User: The target is 3,4-dihydroxy-2-butanone 4-phosphate synthase from Candida albicans.

Target sequence: TNIFTPIEEALEAYKNGEFLIVMDDEDRENEGDLIMAAELITQEKMAFLVRYSSGYVCVPLSEERANQLELPPMLANRSDRHGTAYTITCDFAEGTTTGISAHDRALTTRSLANPNSKPQDFIKPGHILPLRAVPGLLKKRRGHTEAAVQLSTLAGLQPAGVICELVRDEDGLMMRLDDCIQFGKKHGIKIININQLVEYISK

Starting minibinder: DAFDALLEALRRAENPRDFFFELLDYIYDQRQAGNVDRLEEEAAEVRRRFEAKFGERQARRFFDRL

The two are predicted to dock like this:
């Protein structure tokens, strides 16, 4: 029996603003991220994300979107690796206070996805960690950063996602596959893996 | 100096993620001050010490995207 949701079904959920649990099988630790579309994040969904994750919220962006917002890599000329890179952190300026509340981080996240946002709309540094996805996404790199942007694009949404690593409430250690399965059942969240998504886009 | 302070923060750190955000702040501050010539070298040294303290898996998790 397959514990992973078919990609078409997962994409429908994603398009409707639901989280997905996305398992990474690269290192066989079976760790999972919560991922959803950045443009659909709400204060309530951000609070959920922060409650059950490491609390360090990343916003994957297509390279084009990151460039449009003038979010360069934290270290210049770090092209000698796979190209995924943290940018300068940021908070959206208008309508936020501290930048760290669920309200403020949700607003920042949605604003990073908003095609009308301008570089000067953001305070730098801040409390959201944008990530530059590798051009070509999952065809070039099998990471959660690329998966989030890929999912958003496949769903017909802006090329931005929001991700955070799932942790166990009881001890703060990373959730493994069995933990993620139970978490998904408890909260009604569908589970996919990166390889499944790579196969889908290869058809 | 600021880099020595960062290394002392690493030595005292109990939580790898909290330290990593101190590193991000350090890098940003140095860029804003125009002190960019040695940042790549400094980041590499920090990674080495971070890995020695917290292990290879944590070093890959945090630094591979830096």
């Amino acid at each position: 029996t397959n514990i992973f949701t078919p990609i078409e079904e997962a994409l429908e959920a994603y398009k409707n603003g639901e989280f997905l649990i996305v398992m990474d099988d690269e290192d066989r630790e079976n760790e999972g991220d919560l991922i959803m579309a950045a443009e659909l994040i709400t204060q309530e969904k951000m609070a959920f994300l922060v409650r059950y994750s490491s609390g360090y919220v990343c916003v994957p962006l297509s390279e084009e979107r990151a460039n449009q917002l003038e979010l360069p890599p934290m270290l210049a000329n770090r092209s000698d690796r796979h190209g995924t890179a943290y940018t300068i952190t940021c908070d959206f300026a208008e309508g936020t206070t501290t930048g760290i509340s669920a309200h403020d981080r949700a607003l920042t996240t949605r604003s990073l996805a908003n095609p009308n946002s301008k570089p000067q709309d953001f305070i730098k540094p801040g409390h959201i960690l944008p990530l530059r996805a590798v051009p070509g996404l999952l065809k070039k790199r099998r990471g959660h950063t690329e998966a989030a942007v890929q999912l958003s694009t496949l769903a017909g949404l802006q090329p931005a996602g929001v991700i955070c690593e799932l942790v166990r409430d009881e001890d703060g250690l990373m959730m493994r596959l069995d933990d993620c399965i139970q978490f998904g059942k408890k909260h009604g969240i569908k589970i996919i893996n990166i390889n499944q998504l790579v196969e889908y886009i290869s058809k | 100096d600021a880099f020595d302070a960062l290394l002392e923060a690493l030595r005292r750190a109990e939580n790898p993620r909290d330290f990593f955000f101190e590193l991000l702040d350090y890098i940003y501050d140095q860029r804003q001050a125009g002190n960019v010539d040695r940042l790549e070298e400094e980041a590499a040294e920090v990674r080495r010490r971070f890995e020695a303290k917290f292990g290879e898996r944590q070093a890959r998790r945090f630094f591979d995207r830096l």

Reply: All structures and binding effects discussed here are predicted, not measured.

User: Binder Arg31, in helix 2, hydrogen-bonds to the backbone of target Pro73 and Met74. What does R31V do?

Reply: It is predicted to weaken binding, so the starting design remains the incumbent. Val31 has no lasting contact with the target. Valine is short and has no side-chain donor, so the lost hydrogen bonding is the likely cost.

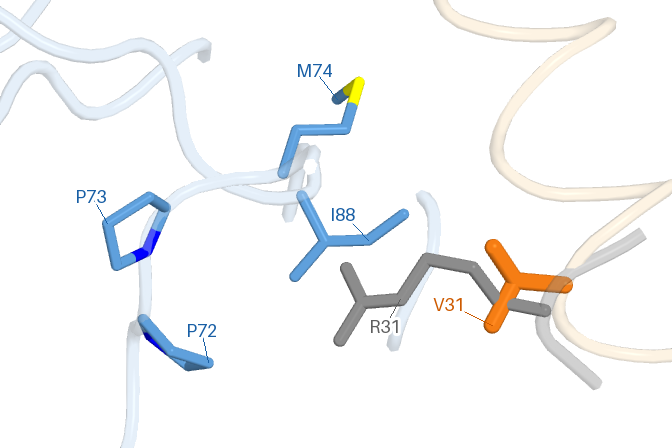
R31V beside target Pro73 and Met74, with the old side chain in gray, the new one in orange and target residues in blue. Only one of the repeated predictions is pictured each time, with dashes for its possible hydrogen bonds; the description keeps to bonds found in a majority of the models.

User: Binder Leu39, in helix 3, only grazes target Leu75. What about L39I?

Reply: Computed binding goes down slightly, and the mutation is dropped. Ile39 actually sits more firmly against target Leu75, so that contact does not explain the loss. A beta-branched residue may suit the helix less well.

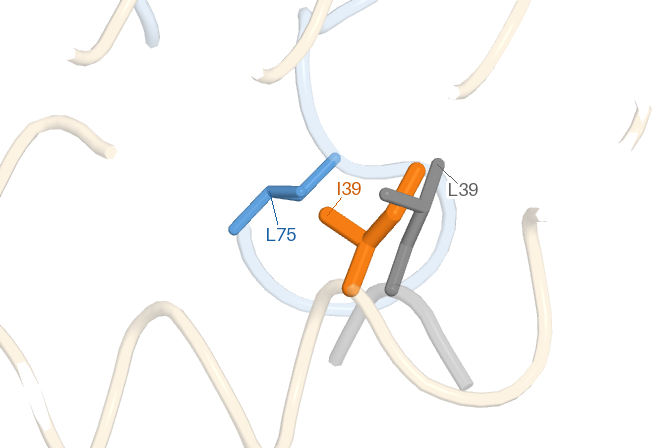
L39I next to target Leu75.

User: Binder Arg17, in helix 2, lies against target Ser54 and Tyr56. How does R17V fare?

Reply: It is expected to help, and this design becomes the incumbent. Val17 only brushes the same residues, so added contact is not the explanation. Perhaps a long, positively charged side chain is costly to hold beside this loop.

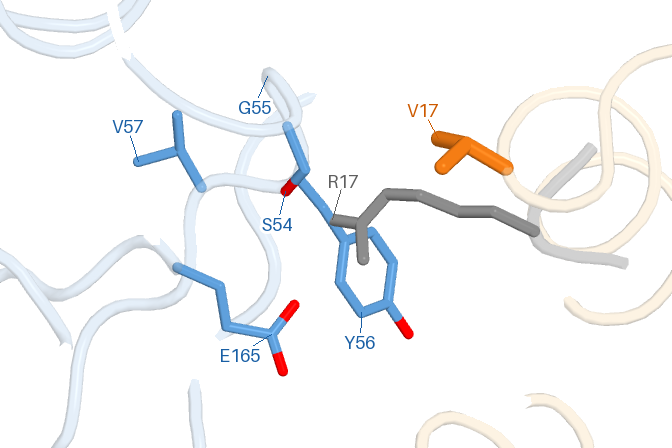
R17V near target Ser54, Tyr56 and Glu165.

User: In helix 4, binder Arg61 hydrogen-bonds to target Ser54 and rests against target Glu165, forming a salt bridge. What happens with R61K?

Reply: It is predicted to be tolerated, without a gain, so the incumbent stands. Lys61 loses the hydrogen bond but pairs with target Glu31 as well as Glu165, which may be an even trade.

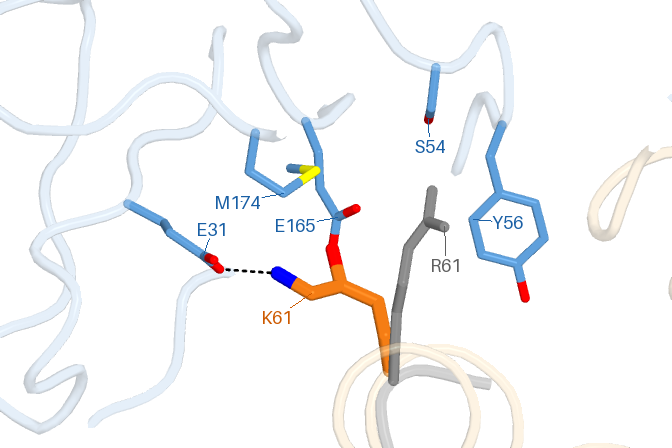
R61K among target Glu31, Ser54 and Glu165.

User: And R61L, replacing that same arginine with a hydrophobic residue?

Reply: Computed binding goes up, and R61L joins R17V in the incumbent. Leu61 still leans on target Glu165, whose salt bridge now comes from binder Arg65, and binder Phe21 gains contact with target Leu129. Leucine may work because it preserves the packing while a neighbor satisfies the charge.

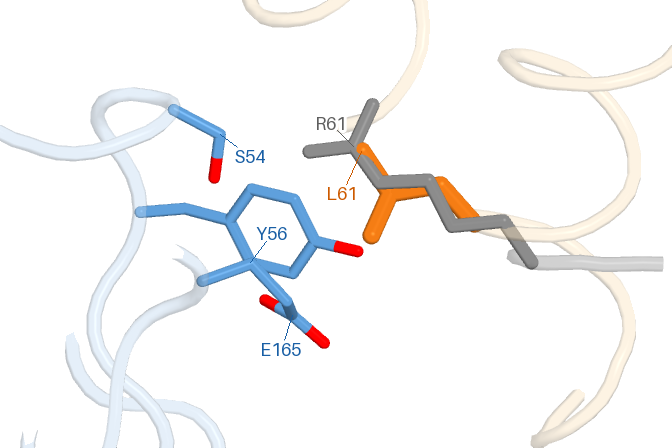
R61L with target Ser54, Tyr56 and Glu165.

User: Consider F21M+R31Q+A43V+L61R. Binder Phe21, in helix 2, contacts target Tyr56, His127 and Leu129, and binder Ala43 grazes target Leu75. Binder Arg31 holds the target backbone, and binder Leu61 meets target Glu165.

Reply: This design is less likely to bind, by the model, and is set aside. Met21 loses target His127, Gln31 bonds only to target Met74, and Val43 remains peripheral. Arg61 takes target Glu165 back from binder Arg65. Reduced packing and hydrogen bonding may contribute, as may undoing R61L, but their shares cannot be separated.

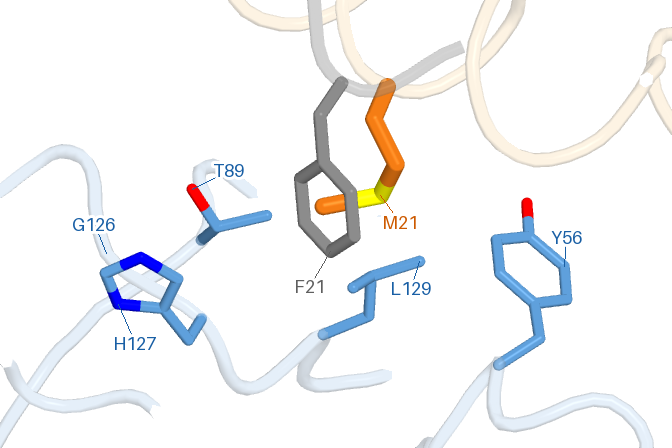
F21M amid target Tyr56, His127 and Leu129.

User: What about V17R+F21K+D29A+L66F? Binder Val17 brushes target Ser54 and Tyr56, Phe21 fills its site by target Leu129, and Asp29 has no stable partner. The binder's terminal Leu66 touches target Met74, Leu75 and Tyr86.

Reply: The combination is expected to hurt, so the incumbent stays. Arg17 adds hydrogen bonds at target Ser54 and Tyr56, Phe66 keeps leucine's partners, and Ala29 stays off the interface. Lys21 makes a backbone hydrogen bond to target Tyr56 but loses the ring's packing. That loss and the reversal of R17V are plausible causes.

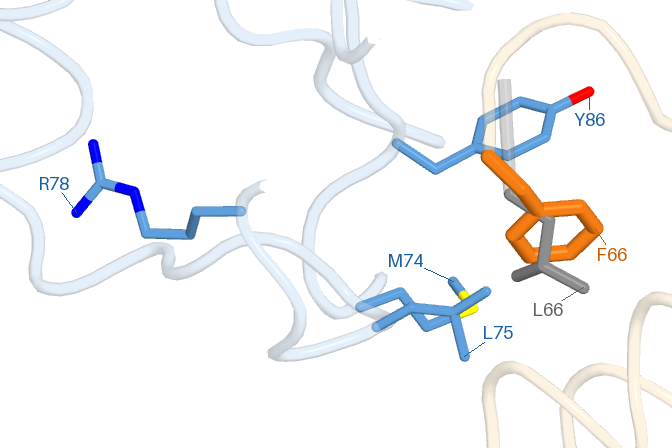
L66F against target Met74, Leu75 and Tyr86.

User: Next is D4E+R31Q+E40L+L61R. Binder Asp4 has no lasting target contact, and Glu40, in helix 3, touches target Asn77. Binder Arg31 and Leu61 still meet the target backbone and target Glu165, respectively.

Reply: It is predicted to be damaging and is not kept. Glu4 stays uninvolved, while Leu40 spreads over target Leu75, Asn77 and Arg78. Gln31 again misses target Pro73, and Arg61 again replaces binder Arg65 at target Glu165. R31Q and L61R have now appeared together in two losing designs, which casts suspicion on them without isolating either.

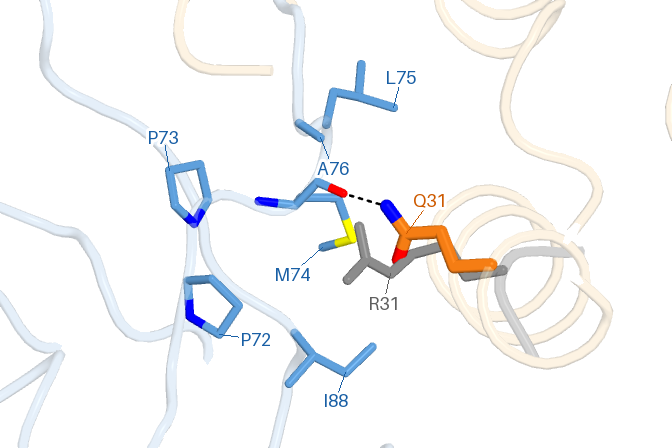
R31Q alongside target Pro73, Met74 and Leu75.

User: How about V17H+L39Y+R60Y+R65W? Binder Val17 skims target Ser54 and Tyr56, Leu39 touches target Leu75, and Arg60 pairs with target Glu29. Binder Arg65 bonds backbone to backbone with target Tyr86, lies against it and target Leu131, and pairs with target Glu165.

Reply: Computed binding goes down sharply, and the incumbent is unchanged. The binder cannot be placed reliably, so there are no new contacts to describe. The bulky rings may crowd the interface while removing salt bridges, but that is conjecture.

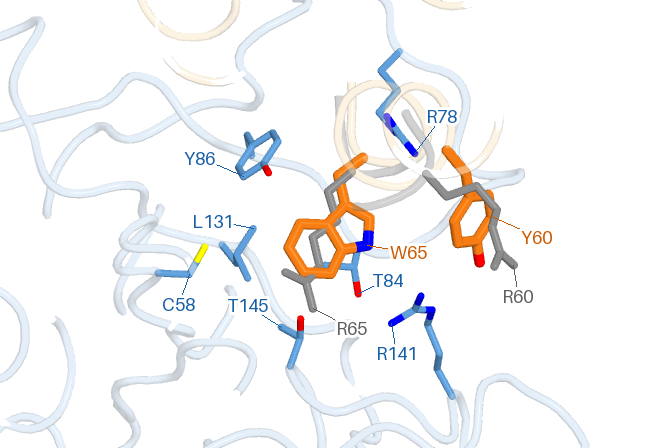
R65W and R60Y, shown with target Thr84, Tyr86, Leu131 and Arg141.

User: What does E40L do alone, given that binder Glu40 touches target Asn77?

Reply: Computed binding is about the same, so Glu40 stays. Leu40 contacts target Leu75 instead, apparently an even exchange. This suggests that E40L was not the main problem in the earlier combination.

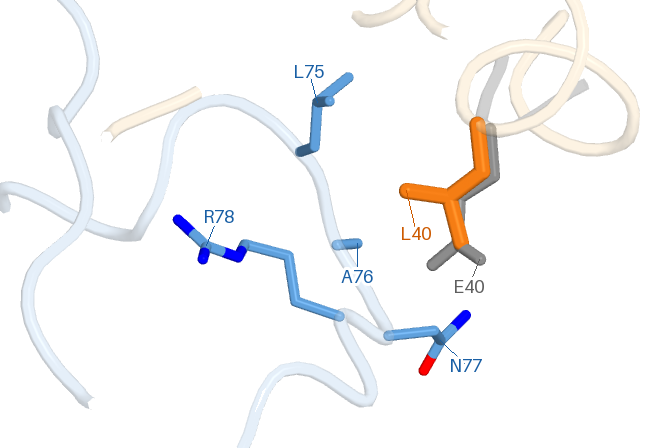
E40L beside target Leu75, Asn77 and Arg78.

User: Now take V17E+D25T+L61R+R65L. Binder Val17 skims target Ser54 and Tyr56, Asp25 grazes target Pro125, and Leu61 meets target Glu165. Binder Arg65 engages target Tyr86, Leu131 and Glu165.

Reply: This design is predicted to strengthen binding and becomes the incumbent. Glu17 rests on target Tyr56, and Thr25 lightly touches target Ile88 and Pro125. Leu65 keeps the backbone bond to target Tyr86 and nestles against it and target Thr84, while Arg61 pairs with target Glu165.

Binder positions 61 and 65 have effectively swapped roles, leaving an arginine for the salt bridge and a leucine for packing. That arrangement may fit better, but no single mutation can take the credit.

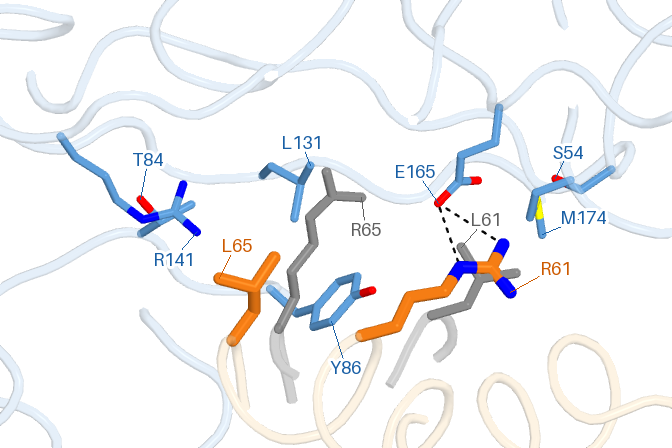
R65L and L61R with target Thr84, Tyr86 and Glu165.

User: Binder Arg57, in helix 4, forms a salt bridge with target Glu29 but also sits near the positive target Arg176. What comes of R57N?

Reply: It is expected to hurt slightly, so Arg57 is retained. Asn57 has no persistent target contact. Losing the salt bridge probably costs a little more than relieving the repulsion saves.

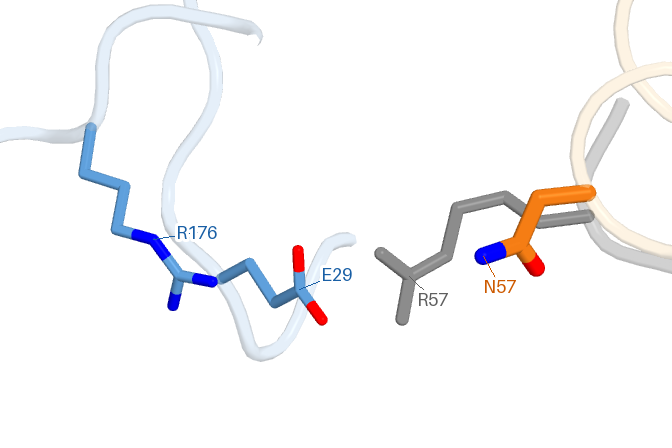
R57N near target Glu29 and Arg176.

User: Binder Leu24, in helix 2, sits against target Met74 and Leu129. Does L24I change anything?

Reply: The design is less likely to bind, by the model, and Leu24 stays. Ile24 keeps those partners and adds target Ile88, but binder Phe21 loses target His127 and binder Arg57 loses target Glu29. Branching closer to the backbone may shift how the helix sits, even though the chemistry is similar.

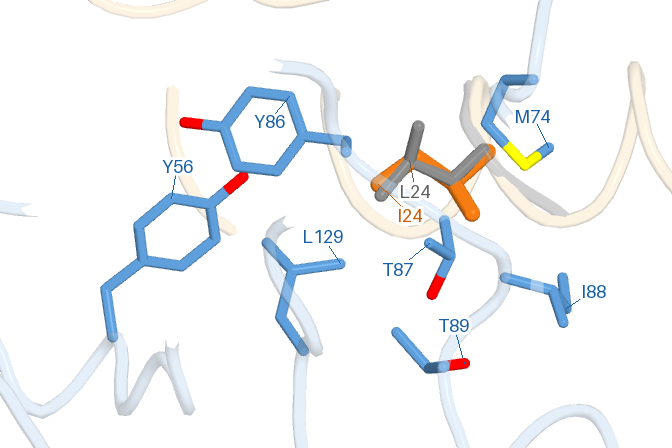
L24I among target Met74, Ile88 and Leu129.

User: What of E17R+F21A+L24I+E40A? Binder Glu17 touches target Tyr56, and Phe21 contacts target Tyr56, Thr89, His127 and Leu129. Binder Leu24 meets target Met74 and Leu129, and Glu40 now lies against target Leu75.

Reply: It is predicted to be very damaging and is discarded. Ala21 no longer engages the target, Ile24 retains only target Met74, and Ala40 just grazes target Asn77. Arg17 bonds to the backbone of target Gly55 but approaches the like charge of target Arg105. Thinner hydrophobic packing along helix 2 is a likely contributor.

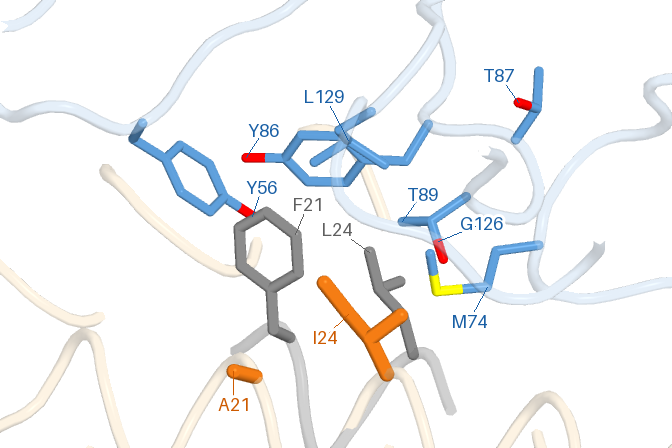
L24I and F21A facing target Tyr56, Met74, Thr89 and Leu129.

User: Binder Ile27, in helix 2, contacts target Met74 and Leu75. How does I27L compare?

Reply: It is predicted to be tolerated, with no advantage, and the incumbent holds. Leu27 reaches the same residues, so this patch seems to accept either hydrophobic shape.

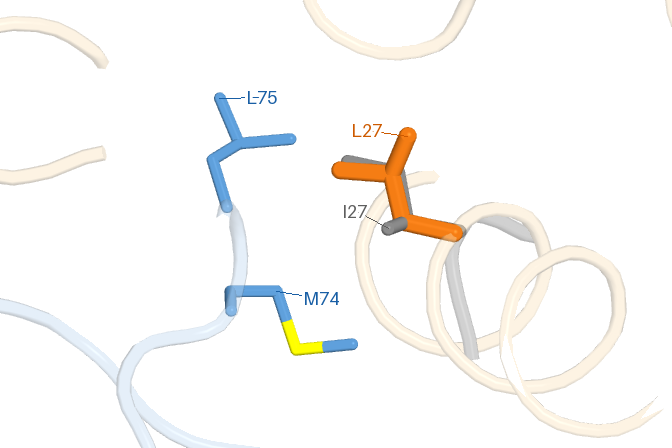
I27L against target Met74 and Leu75.

User: And I27L+Q58Y+F62E+L66A? Besides Ile27 on that patch, binder Gln58 has no stable partner and Phe62 brushes target Tyr86. Binder Leu66 covers target Met74 and Leu75 and makes a backbone hydrogen bond to target Arg78.

Reply: This design is far less likely to bind, by the model, and is not carried forward. No trustworthy binding geometry emerges. Since I27L alone is neutral, suspicion falls on the others. Removing hydrophobic side chains at binder positions 62 and 66 could disturb the fold as well as the interface.

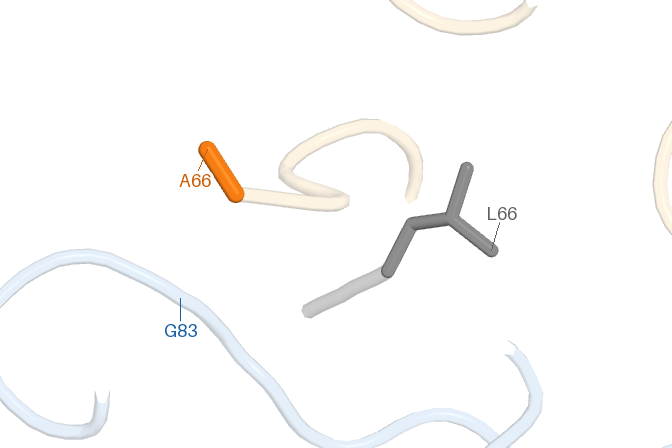
L66A near target Gly83, with the old binder laid onto the new pose.

User: What happens with E17R+F21I+E40D+L65R? Binder Glu17 and Phe21 share target Tyr56, with the ring also reaching target Thr89, His127 and Leu129. Binder Glu40 meets target Leu75, and Leu65 lies on target Thr84 and Tyr86.

Reply: Computed binding hardly moves, so the incumbent remains. Ile21 keeps target Tyr56 and Leu129, Arg17 pairs with target Glu165, and Asp40 hydrogen-bonds to target Asn77. Arg65 preserves leucine's contacts and adds a backbone bond to target Arg78, though it nears the positive target Arg141. New polar contacts may offset reduced packing, so arginine at 17 or 65 appears acceptable in some settings.

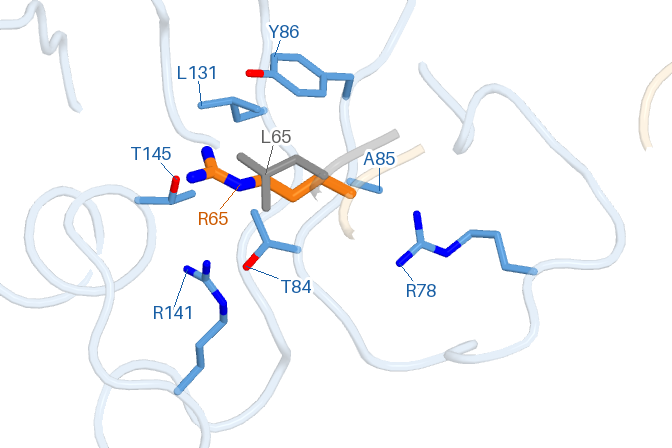
L65R with target Arg78, Thr84, Tyr86 and Arg141.

User: What about F21A alone, taking the binder's ring away from target Tyr56, Thr89, His127 and Leu129?

Reply: It is predicted to weaken binding slightly, and Phe21 is kept. Ala21 makes no sustained contact, while binder Leu24 loses target Leu129 and binder Arg57 moves from target Glu29 to Asp27. The ring seems useful but not essential, and its removal alone does not account for the large drop in the earlier combination.

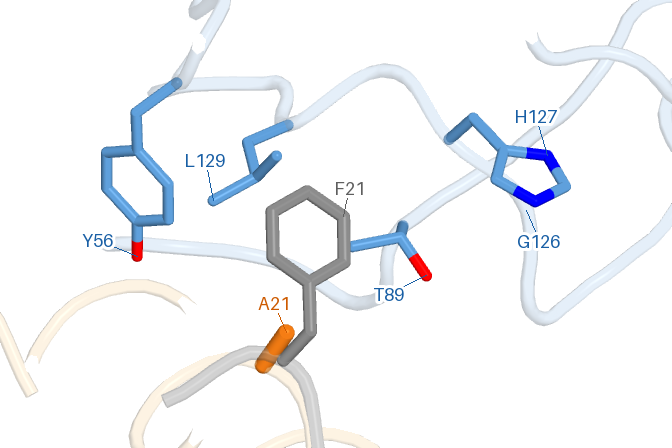
F21A amid target Tyr56, Thr89, His127 and Leu129.

User: Binder Asp18, in helix 2, hydrogen-bonds to target Tyr56 through both side chain and backbone. What does D18M do?

Reply: It is expected to neither help nor hurt, so Asp18 stays. Met18 has no regular target contact, but binder Phe20 reaches target Tyr56 and binder Glu40 bonds to the backbone of target Asn77 and Arg78. These may compensate, or the original bonds may contribute little.

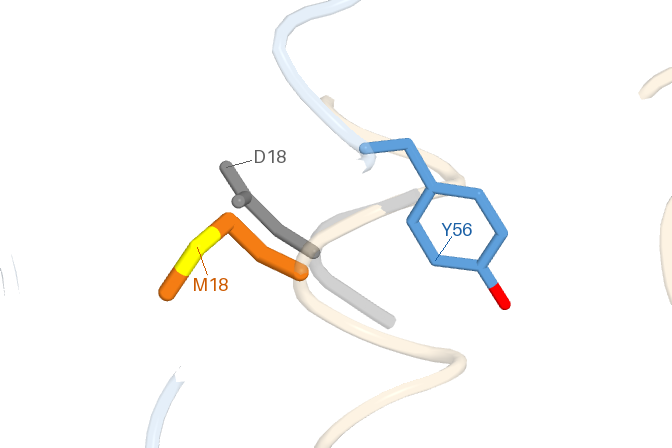
D18M beside target Tyr56.

User: Which design is best overall?

Reply: The incumbent produced by V17E+D25T+L61R+R65L. It differs from the start by R17E+D25T+R65L, since binder position 61 has returned to arginine. It is far more likely to bind than the starting design, by the model, although its predicted interface is only moderately confident.

Final sequence: DAFDALLEALRRAENPEDFFFELLTYIYDQRQAGNVDRLEEEAAEVRRRFEAKFGERQARRFFDLL

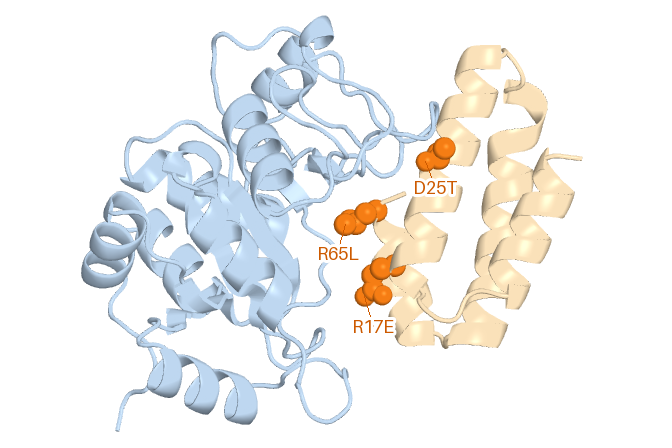
The whole final complex, with the target in pale blue, the binder in pale orange and side chains that differ from the start as orange spheres.

User: What does this target want from a binder?

Reply: The predictions favor a hydrophobic face on helix 2. Binder Phe21, Leu24 and Ile27 cover the surface around target Tyr56, Leu129, Met74 and Leu75. Position 24 prefers leucine to isoleucine, 27 accepts either, and 21 modestly prefers phenylalanine to alanine. Binder Phe20 and Tyr28 extend this face to target Tyr86, Ile88 and Lys124, though neither is varied.

On helix 4, they favor one arginine and one leucine at positions 61 and 65. In the best design, binder Arg61 pairs with target Glu165, while Leu65 lies against target Tyr86 and bonds to its backbone. Binder Arg57 and Arg60 supply positive charge for target Glu29, and the terminal Leu66 adds cover for target Met74 and Leu75.

At the binder's edges, position 31 does better with arginine than valine, whereas 17 does better with valine than arginine and carries glutamate in the best design. Positions 18 and 40 look permissive. The predictions argue against beta-branched replacements at 24 and 31 and, mildly, at 39. With less certainty about the individual causes, they also argue against adding several bulky rings at once or stripping hydrophobic side chains from 62 and 66 together.